Researcher: The target is acyl carrier protein from Clostridium. The site is a largely helical surface with both hydrophobic and charged side chains, and the binder is an 83-residue minibinder.

Target sequence: MEQRLIKVVSRTLKEKKERLSLTSSRKSLPKWDSLCHLQIILAVEKEFNINIPMKEVFSIDKIKDFIKFIRSDER

Starting binder: SEFLDLVGQDLTPDEIIEIIKRLGEKAKRKGSVELFINEFKEIFDHAKPEQKEMFLLMFAYYLVKEFKNENALEELAPLFKQV

A model of the two together, with the target as the first chain:
Amino acid sequence: MEQRLIKVVSRTLKEKKERLSLTSSRKSLPKWDSLCHLQIILAVEKEFNINIPMKEVFSIDKIKDFIKFIRSDER
Amino acid sequence: SEFLDLVGQDLTPDEIIEIIKRLGEKAKRKGSVELFINEFKEIFDHAKPEQKEMFLLMFAYYLVKEFKNENALEELAPLFKQV
């Protein structure tokens, strides 16, 4: 699951996956601007077939922040 | 817009979501996504600079998910450049 998540974010940001980790954040990656943030959320929702609550959209900061939404829906 | 005085204050995420939802419900009743976008642009112009990104992200997400209209995101591109 984690490698799939990093691959989705890497593809959306057009950033080498070797430069990304679960602790990579929108504050530390210049390519992770506001539009990319929305695009990453939508791409993760599509890849994992999940819906992230609207109130959580702004609070997602690091790649690992997606994991709780992916795991809660895996059933 | 009826929200202009409110939007100029420090708002919680839940208050911002409520404003966006109320705009969306009005737009659905009138059958106009253009009304939704135009009213949002007015609100965005009056929002505090430090809250503009939160407004924009939540509005754009709502627009895509609730109106199924990714093409309307192109109309928001100038706003994304401001934040």

Modeller: All structures and binding changes here are computed predictions, not laboratory measurements. The binder's fourth helix supplies most of the starting interface, assisted by the second and fifth. Each variant is built on the running best, initially this starting design.

Researcher: Binder Phe80, in helix five, rests against target Ser34 and Leu35. Would F80S be a step backward?

Modeller: Yes, predicted binding worsens. Serine makes no lasting target contact, probably because it is too small and polar to cover that patch.

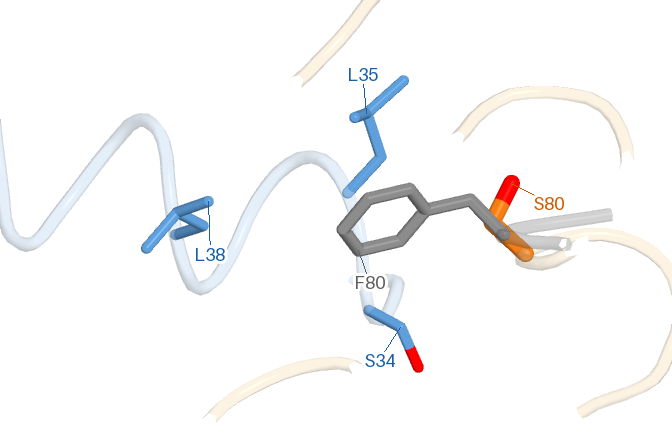
F80S beside target Ser34, Leu35 and Leu38, with the old side chain gray, the new one orange and target residues blue. These views use one predicted model apiece and draw its polar contacts as dashes; the description keeps to bonds found in a majority of the models.

Researcher: Binder Tyr62, in helix four, touches target Met54. How does Y62F affect the thermodynamic favourability of binding?

Modeller: It is essentially unaffected in the prediction. Phenylalanine keeps that contact, suggesting the hydroxyl is dispensable. Neutral replacements aren't carried forward, so tyrosine stays.

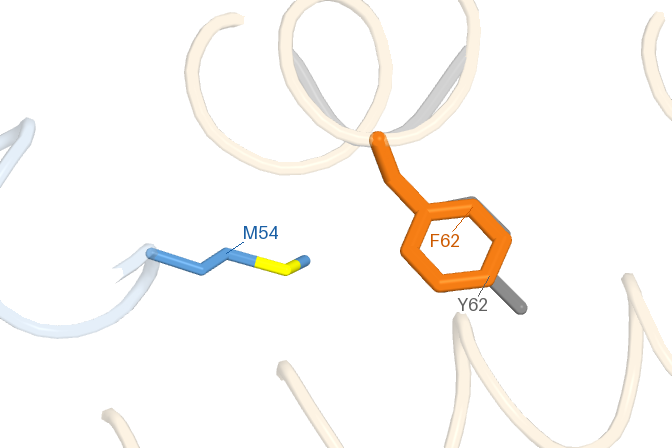
Y62F beside target Met54.

Researcher: Imagine combining I17V, E53K and L57A. Binder Ile17 touches target Met54 and Lys55, Glu53 pairs with target Arg26 and hydrogen-bonds to Ser34, and Leu57 meets target His37 and Phe58. How would affinity compare?

Modeller: Predicted affinity is far lower. Val17 loses Lys55, Lys53 loses the salt bridge and hydrogen bond, and Ala57 trades His37 for target Leu38. A positive charge near Arg26 plausibly hurts, though its effect isn't isolated.

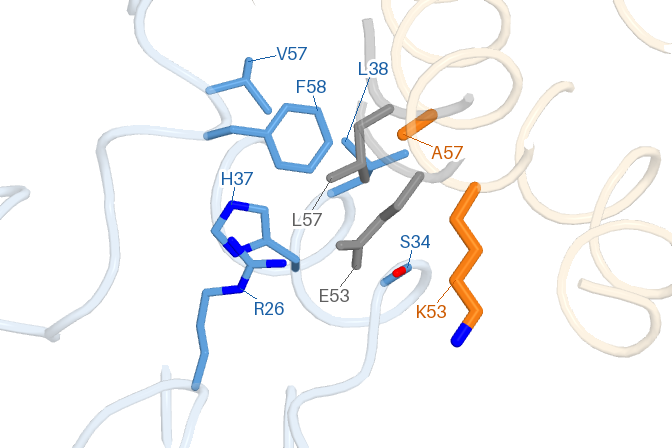
L57A and E53K near target Arg26, Ser34, His37 and Phe58.

Researcher: Binder Met58, in helix four, only grazes target Met54, Lys55 and Phe58. Does M58D do anything to binding?

Modeller: Yes, it strengthens predicted binding and enters the running best. Aspartate settles against target Met54. Its charge may complement nearby Lys55, although no salt bridge appears.

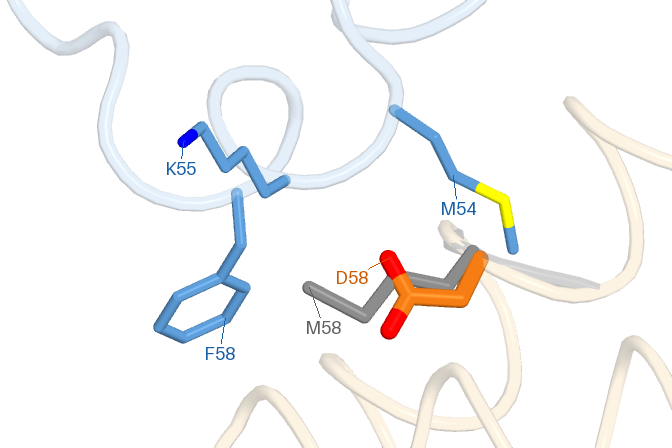
M58D beside target Met54, Lys55 and Phe58.

Researcher: Binder Pro13, in helix two, has no stable target contact. Is the P13A variant tighter or looser than the running best?

Modeller: Neither; modelled affinity is about the same. Alanine also stays off the interface.

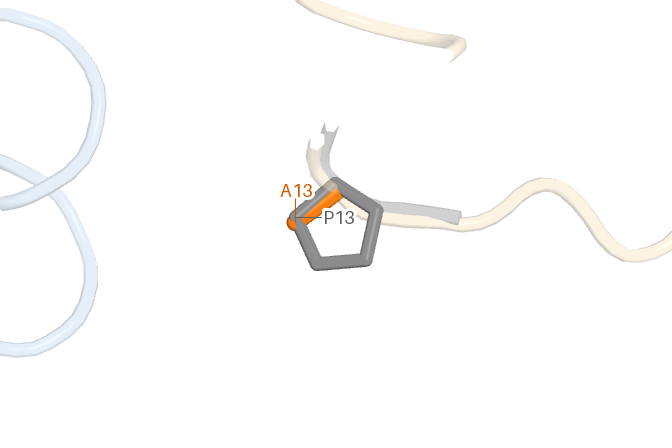
P13A, with no target residue close enough to draw.

Researcher: Binder Glu53 pairs with target Arg26, and binder Met54 touches target Phe58. Binder Tyr61 lies against target Leu38, Ile41, Leu42, Met54 and Val57, hydrogen-bonding to Glu45 and the Ile52 backbone. Would E53Q, M54P and Y61S together be a setback?

Modeller: Yes, predicted binding worsens greatly, and the binder can't be placed reliably on the target. Proline may disrupt helix four while the other replacements remove a charge and a central ring.

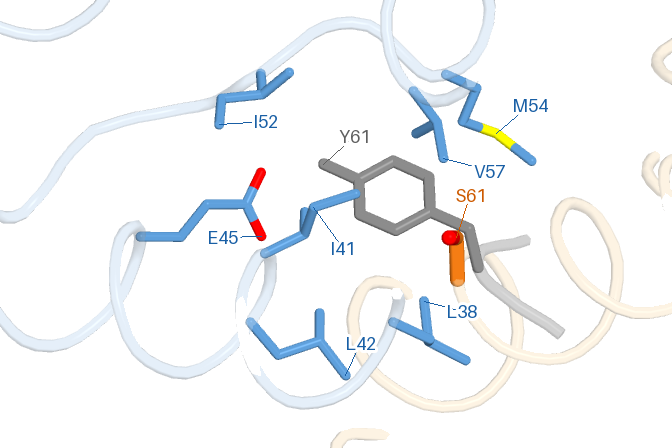
Y61S with target residues including Leu38, Glu45 and Ile52.

Researcher: Binder Ala60 just brushes target Leu38, while binder Met54 and Tyr61 have those same contacts. How do M54E, A60G and Y61H together affect the favourability of binding?

Modeller: It is predicted to stay about level, so none is kept. Glu54 retains target Phe58, and His61 retains only Glu45, including the hydrogen bond, and Val57. New contacts from binder Leu57 and Phe80 to target Leu38 may compensate.

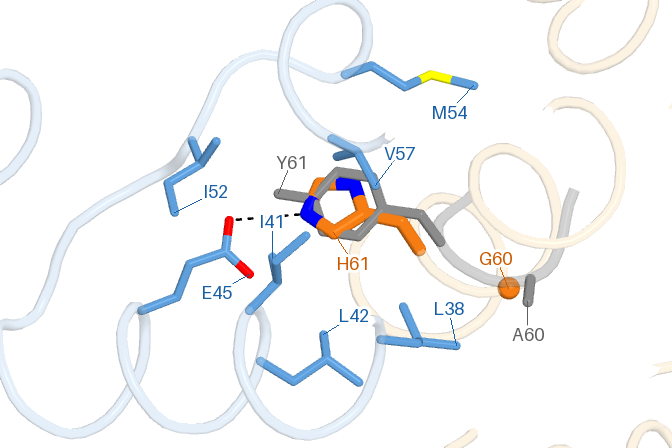
Y61H and A60G near target Leu38, Glu45 and Val57.

Researcher: Picture a variant with G8K, M54E and F67M. Binder Gly8, in helix one, and Phe67, in helix four, lack lasting target contacts; binder Met54 touches target Phe58. How would affinity compare?

Modeller: Computed affinity is higher, and all three join M58D in the running best. Glu54 still meets Phe58, and binder Lys65 gains target Leu42. These contacts don't reveal which replacement helps.

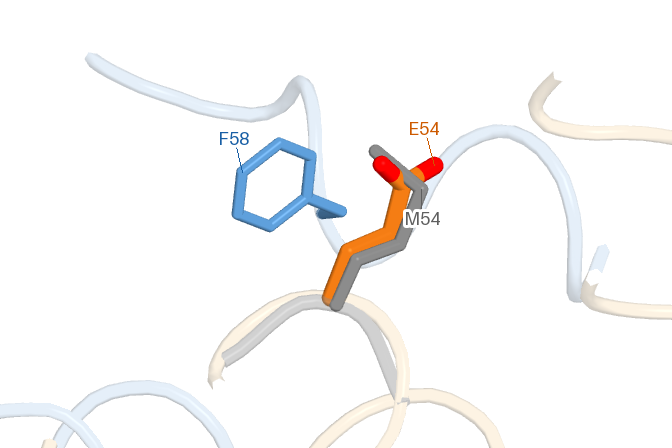
M54E beside target Phe58.

Researcher: Binder Leu57 touches target His37 and Phe58, Tyr62 touches target Met54, and Phe80 covers target Ser34 and Leu35. Does combining L57Y, Y62H and F80L change binding at all?

Modeller: Yes, it sharply weakens predicted binding. Tyr57 hydrogen-bonds to target Arg26 and Ser34, and Leu80 adds target Leu38, but His62 scarcely reaches Met54. Binder Ile20, Glu53 and Tyr61 also lose packing, so the bulkier Tyr57 may be displacing its neighbours.

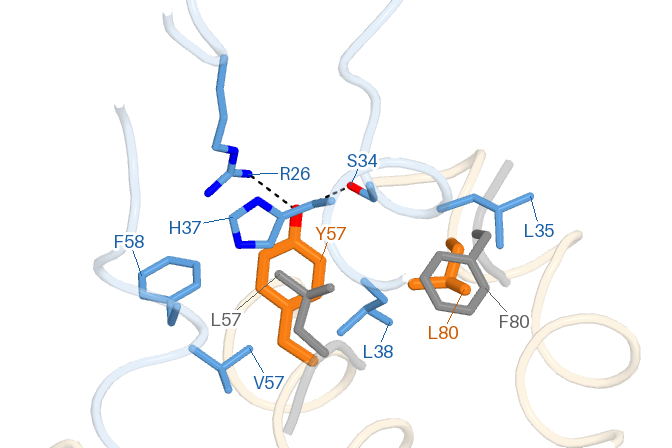
L57Y and F80L near target Arg26, Ser34, Leu35 and Leu38.

Researcher: Binder Pro13 still makes no regular target contact. Does P13A tighten or loosen binding in this running best?

Modeller: Neither, by the prediction. Alanine again finds no partner on the target.

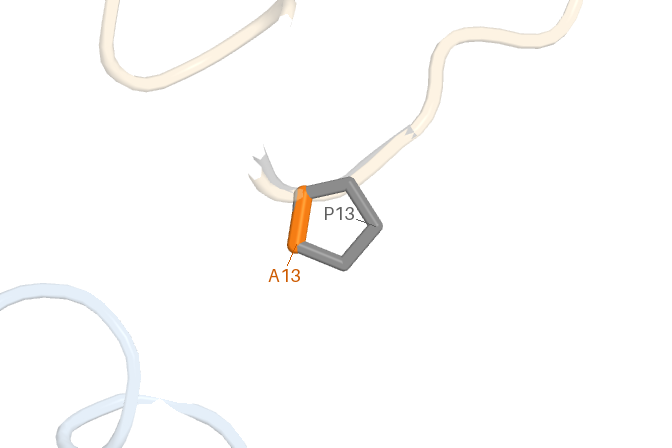
P13A, without any target residue in drawing range.

Researcher: Binder Glu54 and Leu57 share target Phe58, Leu57 also meets target His37, and Phe80 covers target Ser34 and Leu35. Would E54F, L57I and F80V be a step backward?

Modeller: Yes, a large one for predicted binding. Phe54 and Ile57 keep those partners, but Val80 only skims Leu35. That echoes F80S, though the other replacements may contribute.

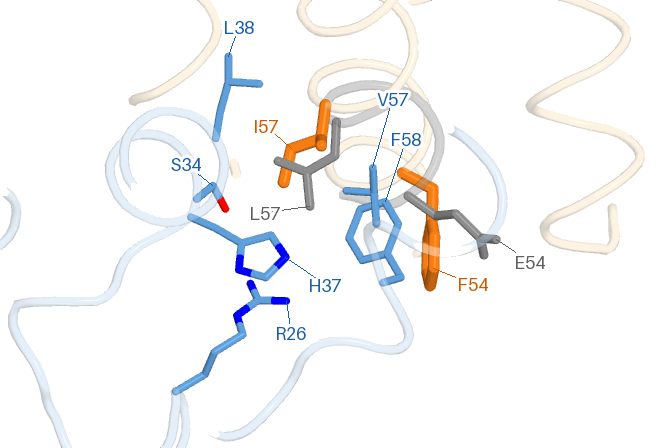
L57I and E54F near target Ser34, His37 and Phe58.

Researcher: Binder Ile20, in helix two, touches target Met54; Leu57 meets target His37 and Phe58; and Tyr61 spans the hydrophobic patch. What do I20N, L57F and Y61I do to the favourability of binding?

Modeller: It falls steeply in the prediction. Phe57 spreads across more target surface, but Asn20 and binder Ile17 lose their contacts. Ile61 keeps only target Leu38 and Met54, without hydrogen bonds. Extra bulk at 57 apparently can't offset those losses.

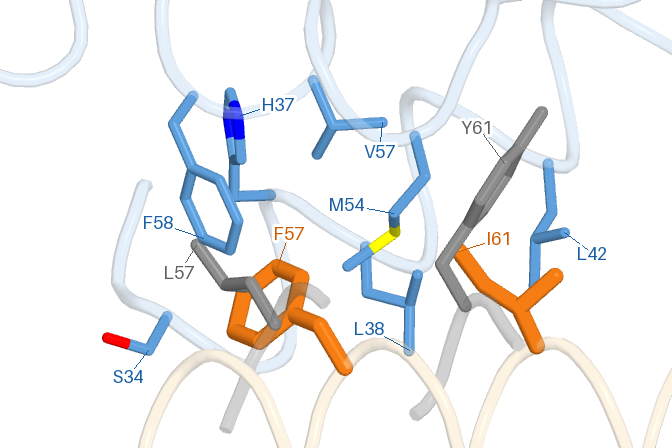
Y61I and L57F near target His37, Leu38, Met54 and Phe58.

Researcher: Suppose the only difference is H46N, at a binder position in helix three without persistent target contact. How would affinity compare?

Modeller: Expected affinity is roughly unchanged, presumably because asparagine doesn't engage the target either.

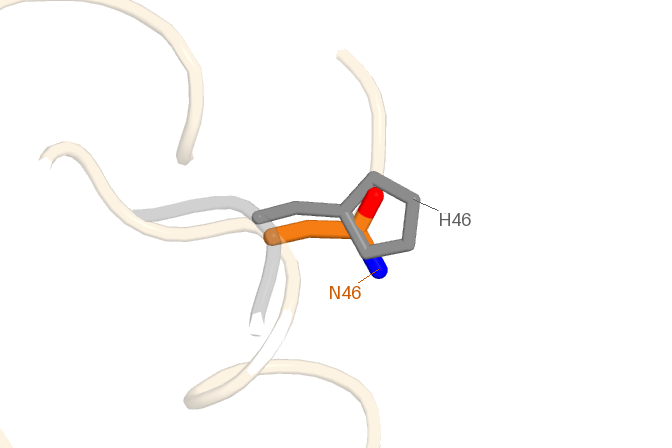
H46N, with no target residue near enough to show.

Researcher: Binder Glu54 touches target Phe58, and Tyr61 covers the hydrophobic patch. Binder Lys65 meets target Leu42, pairs with Glu45 and hydrogen-bonds to Asn51. Do E54Y, Y61K and K65N together affect binding?

Modeller: Yes, they weaken modelled binding. Tyr54 keeps Phe58, Lys61 forms a salt bridge with Glu45 but loses target Ile41 and Leu42, and Asn65 only hydrogen-bonds to Glu45. Reduced hydrophobic coverage may outweigh the new charge pair.

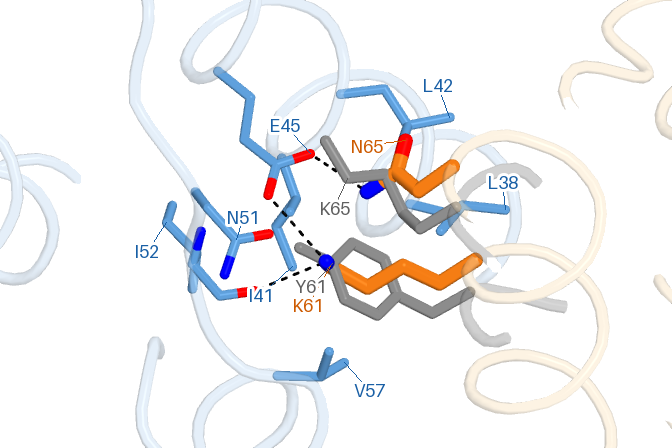
Y61K and K65N near target Ile41, Leu42, Glu45 and Asn51.

Researcher: Binder Glu15, in helix two, has no consistent target partner. Is the E15Q variant tighter or looser?

Modeller: Neither; computed affinity roughly matches the running best. Glutamine also lacks a partner, so this charge seems unimportant.

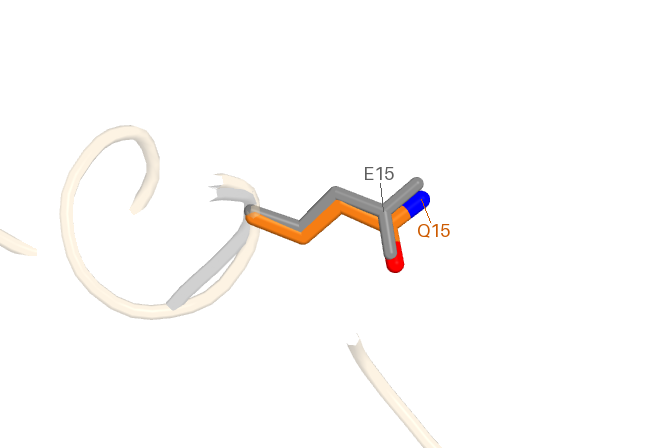
E15Q, with no target residue close enough to appear.

Researcher: Binder Glu53 pairs with target Arg26, Glu54 meets target Phe58, and Tyr61 lies across the hydrophobic patch. Would E53Q, E54R and Y61K set the binder back?

Modeller: Yes, predicted binding is much worse. Gln53 keeps its hydrogen bond to target Ser34 but loses Arg26, Arg54 retains Phe58, and Lys61 again pairs with target Glu45 while covering less surface. Lost packing and a more positive charge could both matter.

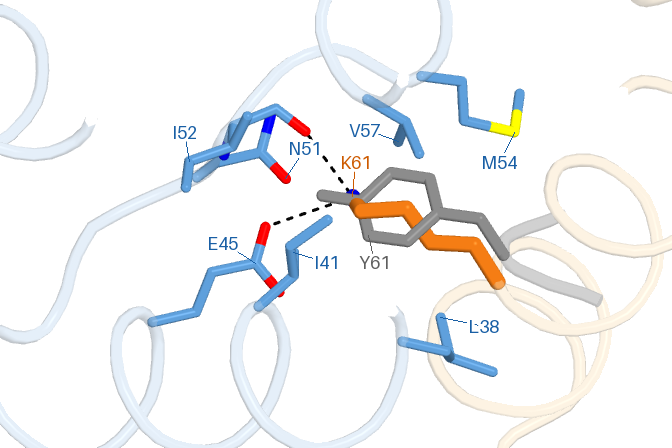
Y61K near target Leu38, Glu45, Ile52 and Val57.

Researcher: Binder Glu54 rests on target Phe58. How does E54F alone affect the favourability of binding?

Modeller: It goes down in the prediction. Phe54 still touches Phe58, but binder Leu57 loses target His37, perhaps because the ring shifts local packing. The drop is larger when L57I and F80V accompany it, suggesting that one or both add harm.

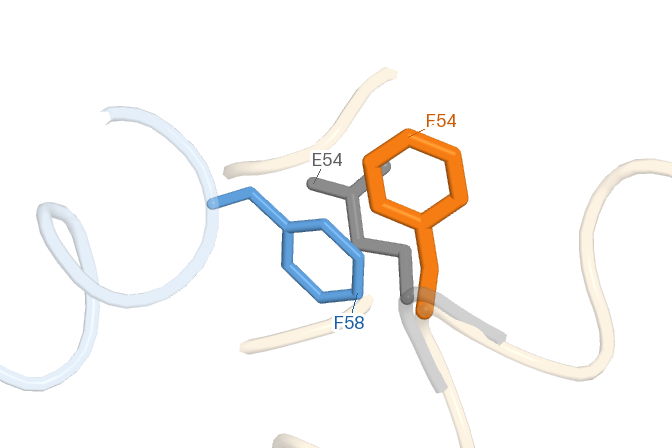
E54F beside target Phe58.

Researcher: Which design is best overall?

Modeller: The one carrying G8K, M54E, M58D and F67M. It is predicted to bind better than the start, with a confidently modelled interface.

Its sequence: SEFLDLVKQDLTPDEIIEIIKRLGEKAKRKGSVELFINEFKEIFDHAKPEQKEEFLLDFAYYLVKEMKNENALEELAPLFKQV

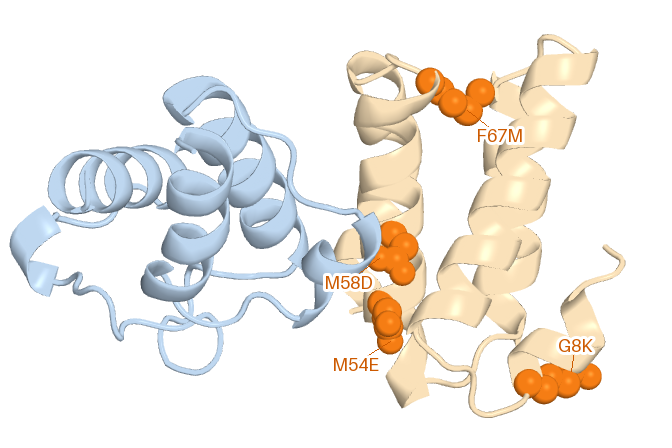
The final complex, with the target pale blue, the binder pale orange and side chains that differ from the start as orange spheres.

Researcher: What does this target want from a binder?

Modeller: The predictions favour a helix combining hydrophobic packing with complementary charges. Binder Tyr61 covers the patch around target Leu38 and hydrogen-bonds to Glu45; histidine is tolerated there in one combination. On either side, acidic Glu53 pairs with target Arg26 and basic Lys65 with target Glu45, while medium-sized Leu57 fits against target His37 and Phe58. These preferences are inferred from combined replacements.

Single replacements support aspartate over methionine at binder position 58, glutamate over phenylalanine at 54, phenylalanine over serine at 80, and either tyrosine or phenylalanine at 62. The binder's nonpolar Ile17, Ile20, Val64 and Leu73 complete the interface.

The predictions argue against losing the negative charge at binder position 53, losing the ring at 61, shrinking 80, or putting proline or aromatic rings at 54. Variants with rings at 57 also fare poorly, even though those rings touch more of the target.